Worked problems on a nanobody against a bacterial DNA alkylation repair enzyme

The target is a DNA alkylation repair enzyme from Bacteria, and the chain used here may be only one domain of it. Enzymes of this kind help to remove alkylation damage from DNA. The binder is a nanobody, a single antibody domain that meets its target mainly through three loops, CDR1, CDR2 and CDR3. Residues are numbered sequentially along each chain as shown, not by an antibody scheme.

Target sequence: MPTVNEVMHLLEEHQSPSTKKTLMVHGAREPFFGVKVGDMKAIMKTLKIKKDHQLALDLYATGNSDAMYFAGLIADEKKVTKAELKQWLKAAYWYMLYDFTVPWLAAESPFGEELGLEWIDSPEENIASAGWATLSNWMHLQSNDRLNLALYQSLLERVQKNIHQAQNRVRYTMNGFIIALGTQLPELTERCIEVSENLGKIEVNMGGTSCKVPDAGEYIFKIQEMGRIGKKKKMARC

Starting nanobody: DVQLQASGGGSVQAGGSLRLSCVASQNIFSKHISGWYRQVPGSQRERVALISKKRTAIAGSVEGRFTISRDNAKNSIYLQMNNLKPEDSAVYYCRAYAGGIYWGQGTQVTVSS

In silico complex, binder last:
């Protein structure tokens, strides 16, 4: 049975100075090793870890960003609690954790919509940003008959009203919400495109990275042309 | 409230062409997303084409055969349908968003073999 120490040793063996430098530009801070996601997945295969919820909790508690990301990959969405997800979000000190790791796990759990709705009301940037990301992932995973159309329509109007005044990372995940909604709920595809065009460019400080904020309307139009509106994912975690 | 009037349907042989028109009672097409939908009996309405302030999109099933356009001076959008096939037979509806969703009454297109 893999231990925290065994995982930490393998993560350290896969450290890469170039990966660490890149992650620091994106906002990662010590402690971490700088491990590629592909190498993390190789470690999972080597240790034969499918899902191990207690190991995930212990790895996340180390505070090491690579270990926290790895914890997200191996956590059991059927065992995770609301309290654990809230605690993980509170400890998520940079956007890879609060826009990706935690929202992925939350959306795969039974609590994704509830937590997403709670989190978008927070005055704290990391929590609000995670809320919009969680709702986006929820829509990609849930069948449309389980999604309340009036609720998501009202959230879209809230995004249109508030996105330009929102905190930096919240603007990024609000834009992602427009995309997710427009690509997943056909009844709102046209409105999402219109909202994107009304809003114009969504300004997000990407911190010197080469990452770009997608034009939501353009992205949704492309998905429409491909005939993939409403096409669901099997999982959020990557 | 906005009223939409769709016209231009009819019967045509396979390979033929038709041009559908949708006239709005108010100037909405320059400001709001609109499009064309079609419905065969027993099915849900299918989105065929969209036009926004900036872009158009055509459903993959009719790509290369159908084109959507707008004439702001006439408060109108159009669907040019070329190389029509029997499977294109349907009631065609225009739709617009303008503070709410508005539908035209529909125009029948029938394509015979």

The site is mostly helical and strongly acidic. The target's E190, E194, E197, E218 and E225 line its helices, and D215 lies in a nearby loop. Among these acids sit two hydrophobic residues, I193 and F221, and one basic residue, R191. The starting nanobody meets this surface with several basic side chains: R47 in the framework and R95 in CDR3 both form salt bridges with E190, while K53 and K54 in CDR2 lie near E197.

Both the structures and the rankings below come from a computer model, not from an experiment. Whether any of these designs really binds is unknown. In each trial the parent is the best-ranked design so far, and the mutation is made on it.

1. Position 33 is in CDR1, facing the target's helices. How does the design fare with I33V, which trims a hydrophobic side chain slightly?
Result: The mutant ranks far better than the parent and becomes the new parent. I33 lies against the target's E190, I193 and E194, and V33 keeps all three neighbors. The changes appear elsewhere: the binder's L50 now touches Q224, and its Y97 gains an H-bond to Q153. These additions may contribute, but the contacts at position 33 itself do not explain so large a gain.

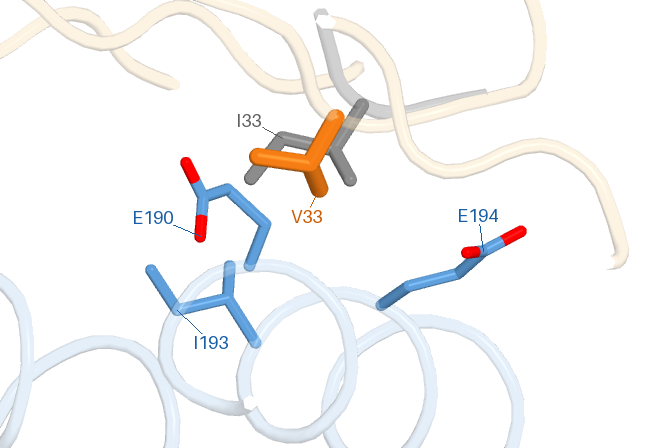
Close-up of I33V, with the old side chain in gray, the new one in orange and the target's E190, I193 and E194 in blue. Dashes in these pictures mark polar contacts in a single prediction; the description keeps to bonds found in a majority of the models.

2. Position 97 is in CDR3. What does Y97G do, replacing a large aromatic side chain with none at all?
Result: It ranks better, and G97 is carried forward. Y97 rests against the target's R191 and H-bonds to Q153; G97 has no lasting contact with the target. Meanwhile the binder's R95, close by in the same loop, comes to lie against E190. Removing the bulky ring perhaps gives R95 more room beside that acid, which would offset the lost contacts.

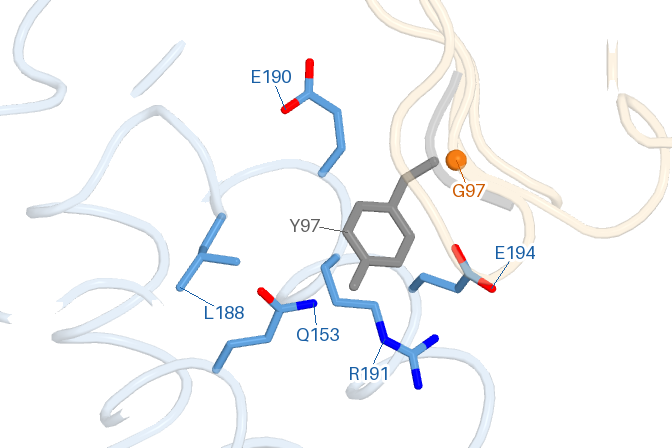
Close-up of Y97G, with the target's Q153, L188, E190, R191 and E194.

3. Position 55 is in CDR2, near the target's E218 and F221. What follows from R55D, which turns a long basic side chain into a short acidic one?
Result: This mutant ranks worse, so R55 stays. In the parent, R55 lies along both E218 and F221, whereas D55 keeps only F221. A likely reason is charge: an acid is poorly suited to a patch that already holds E218 and D215.

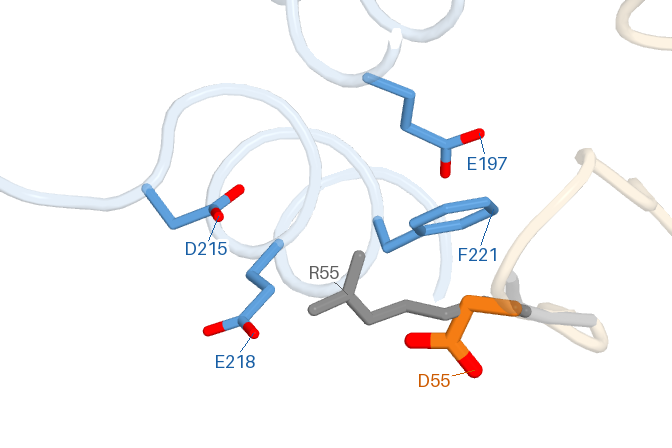
Close-up of R55D, with the target's E197, D215, E218 and F221.

4. Next to it in CDR2 is position 54. Does the design tolerate K54E, a swap from a basic to an acidic side chain?
Result: It ranks far worse, and the parent is kept. K54 lies against the target's E197, but the model cannot place E54 with any confidence. Two negative charges facing each other would be expected to repel, which probably accounts for much of the loss.

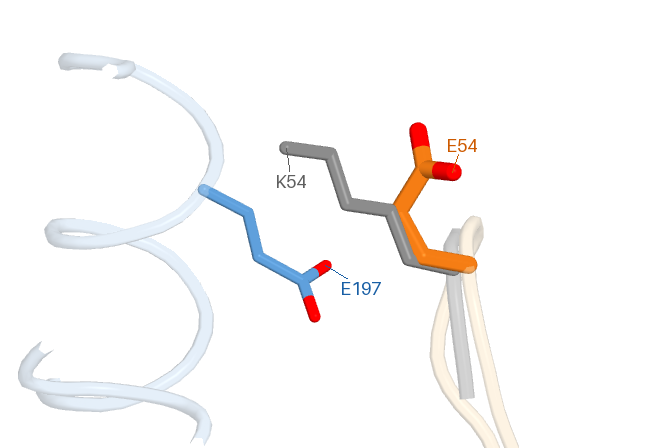
Close-up of K54E, with the variant laid onto the earlier design's pose beside the target's E197.

5. Position 52, also in CDR2, faces the target's E197 and F221. What does S52D do, putting a larger, acidic side chain where a small polar one was?
Result: The design ranks far worse, and S52 is retained. S52 H-bonds to E197 and rests on F221; D52 has no reliable placement in the model. The space beside these two residues may simply be too tight for a larger side chain.

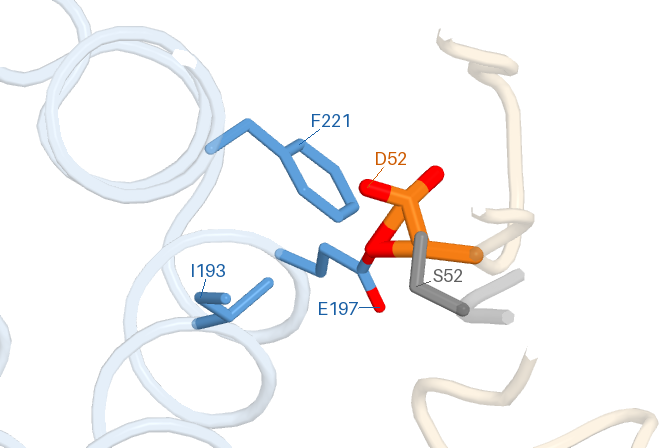
Close-up of S52D, with the target's I193, E197 and F221.

6. Back at position 55, how does R55F compare, exchanging a basic side chain for an aromatic one?
Result: R55F ranks worse, and the parent stands. Yet F55 lies against the same E218 and F221 as R55 does, and the binder's K54 even gains a salt bridge with the target's D215. On contacts alone the mutant looks no poorer, so they do not explain the drop.

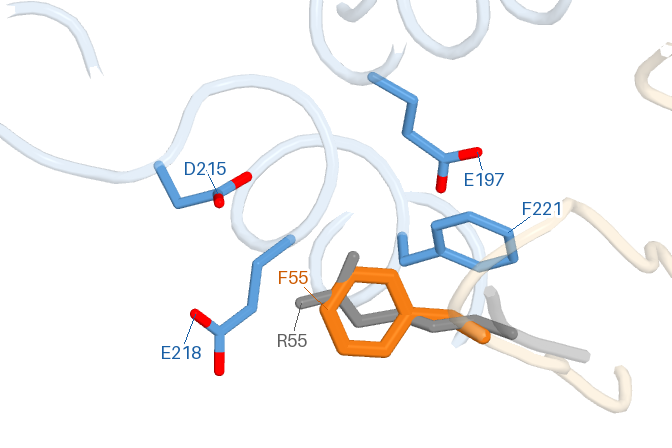
Close-up of R55F, with the target's E197, D215, E218 and F221.

7. Does R55Y, an aromatic side chain that also carries a hydroxyl, change the picture at this position?
Result: Again the design ranks worse, and R55 remains. Y55 keeps its contact with the target's F221 but loses the one with E218. The added hydroxyl finds no recorded partner. The lost contact is in line with the lower rank, though it is thin evidence for a cause.

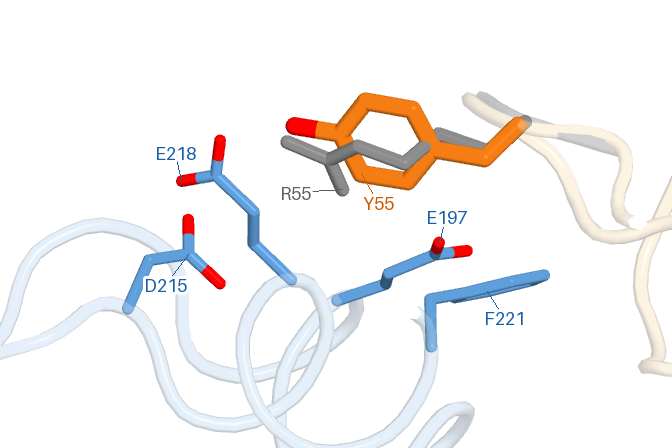
Close-up of R55Y, with the target's E197, D215, E218 and F221.

8. What about S52N, which is polar like serine but larger, and uncharged?
Result: It ranks far worse, and the parent is unchanged. The H-bond from S52 to the target's E197 and its contact with F221 are both lost from the confident picture, since N52 cannot be placed reliably. With no charge to blame, the extra size is the more likely problem.

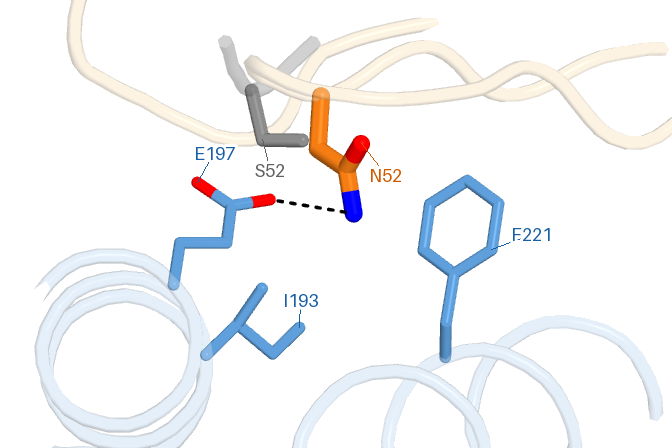
Close-up of S52N, with the target's I193, E197 and F221.

9. Would a basic side chain suit position 52, given the acid opposite? The mutation is S52K.
Result: The mutant ranks far worse, and S52 is kept once more. Opposite charge might seem to favor K52 beside the target's E197, but the model finds no dependable position for it, and the contacts S52 makes with E197 and F221 go with it. Here too, the longer side chain is probably too large for the space.

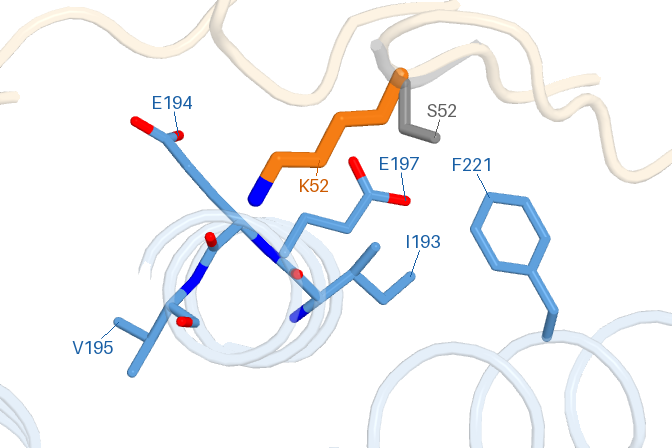
Close-up of S52K, with the variant laid onto the earlier design's pose beside the target's I193, E194, V195, E197 and F221.

10. Two mutations now come together: K53R in CDR2, which keeps the positive charge, and G97E in CDR3, which adds an acidic side chain. What do they do as a pair?
Result: The pair ranks better and becomes the new parent. K53 has a backbone H-bond to the target's E197 and an H-bond to N198. R53 keeps both and adds a salt bridge with E197, lying against it as well. G97 touches nothing steadily, while E97 rests against R191. The binder's V33 also gains a backbone H-bond to E194. Each new side chain sits beside an opposite charge, which plausibly helps, but this trial cannot divide the credit between them.

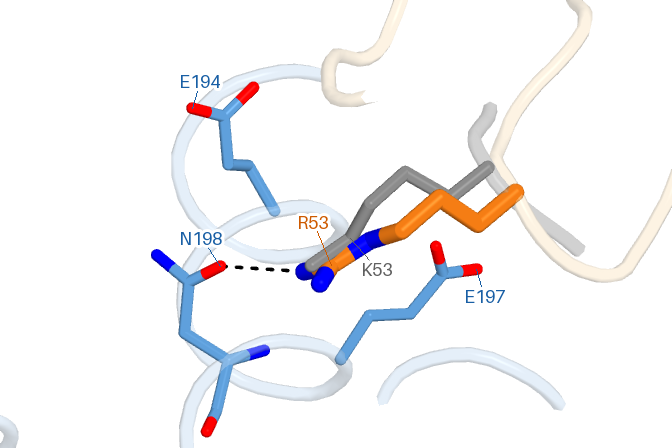
Close-up of K53R, with the target's E194, E197 and N198.

11. Another pair, both in CDR2: S52N, and R53K, which returns position 53 to lysine. How does it fare?
Result: It ranks far worse, and the parent is retained. S52 and R53 both engage the target's E197 in the parent, S52 also touching F221 and R53 also H-bonding to N198. Neither N52 nor K53 is placed with confidence. S52N alone has a similar effect in trial 8, and earlier parents carry K53 without trouble, so N52 is probably enough to cause the loss. R53K is not tested alone.

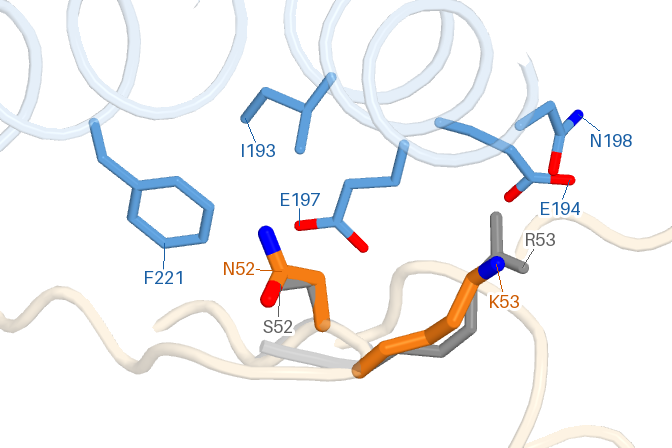
Close-up of R53K and S52N, with the variant laid onto the earlier design's pose beside the target's I193, E194, E197, N198 and F221.

12. On this parent, what does R55K do, swapping one basic side chain for another?
Result: It ranks about the same, so the parent stays. R55 now forms a salt bridge with the target's E218 as well as lying against E218 and F221. K55 keeps only the contact with F221. The contacts with E218 therefore seem to add little to the predicted ranking.

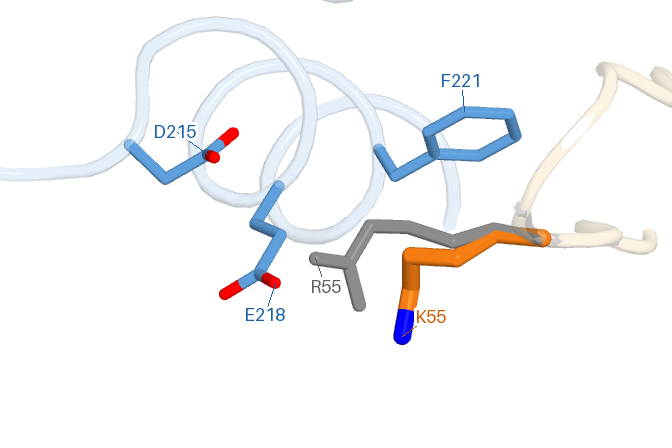
Close-up of R55K, with the target's D215, E218 and F221.

13. Position 58 is at the end of CDR2, near the target's E225. Does I58V, a small trim of a hydrophobic side chain, matter?
Result: The ranking is about the same, and I58 is kept. Both I58 and V58 make only marginal contact with E225. So slight a change at the fringe of the interface would be expected to have little effect.

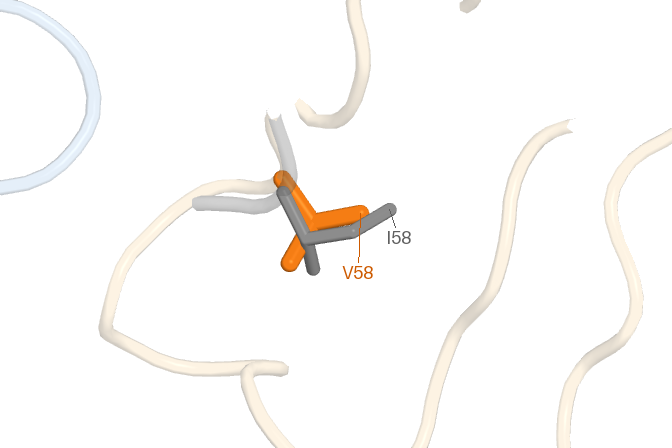
Close-up of I58V, where no target residue is close enough to be drawn.

14. Position 50 begins CDR2. What is the effect of L50I, which changes the shape of the side chain but not its size?
Result: The mutant ranks level with the parent, which is kept. L50 touches the target's E190, F221 and Q224; I50 keeps the last two. The binder's E97 now lies against E190 instead. Two hydrophobic side chains of equal size are probably close to interchangeable here.

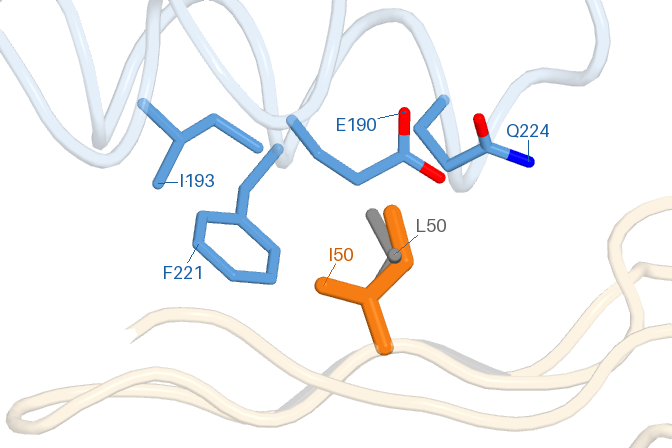
Close-up of L50I, with the target's E190, I193, F221 and Q224.

15. Finally for position 55, what does R55N do, removing the positive charge and leaving a shorter polar side chain?
Result: There is no clear change in rank, and R55 stays. N55 still rests on the target's F221 but gives up the salt bridge and packing with E218. As with R55K, losing those contacts costs little in the prediction.

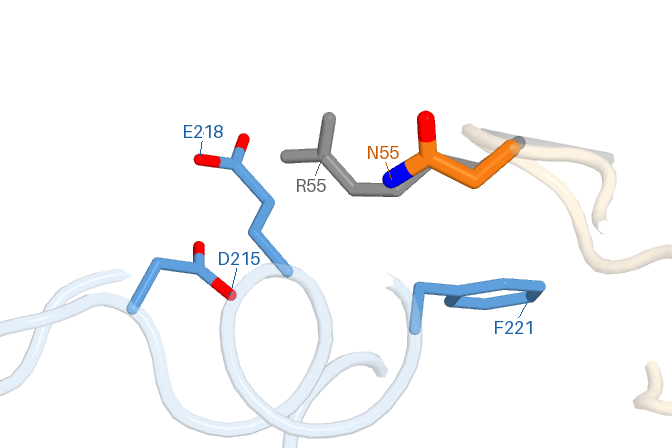
Close-up of R55N, with the target's D215, E218 and F221.

The best design overall is the one from trial 10. It differs from the starting nanobody by I33V, K53R and Y97E, and it is predicted to rank far better.

Final nanobody: DVQLQASGGGSVQAGGSLRLSCVASQNIFSKHVSGWYRQVPGSQRERVALISRKRTAIAGSVEGRFTISRDNAKNSIYLQMNNLKPEDSAVYYCRAEAGGIYWGQGTQVTVSS

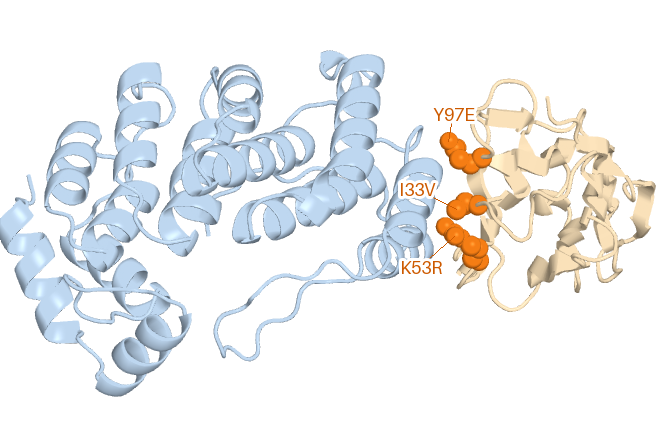
The whole final complex, with the target in pale blue, the binder in pale orange and the side chains that differ from the start as orange spheres.

What does this target want from a binder? The predictions favor basic side chains set against its acids. R47 and R95 both form salt bridges with E190, though neither is varied here. K54 lies against E197, and reversing its charge is strongly disfavored. At position 53 a basic residue suits E197 and N198; R adds a salt bridge there, but its benefit is seen only together with G97E.

Position 52 needs a small side chain. S fits between E197 and F221, while D, N and K all rank far worse, whatever their charge. Positions 33 and 50 suit modest hydrophobic side chains: V is favored over I at 33, and L and I rank alike at 50. H32 and Y37 add H-bonds to E194 and E190, but are untested.

Position 55 is less clear. D, F and Y rank worse on one parent, while K and N match R on a later one, so an acid or an aromatic ring is best avoided and a positive charge does not seem essential. At position 97, G is favored over Y, and E beside R191 is promising but unproven on its own. Position 58 matters little between I and V. Above all, the predictions advise against placing an acid opposite E197 or crowding position 52.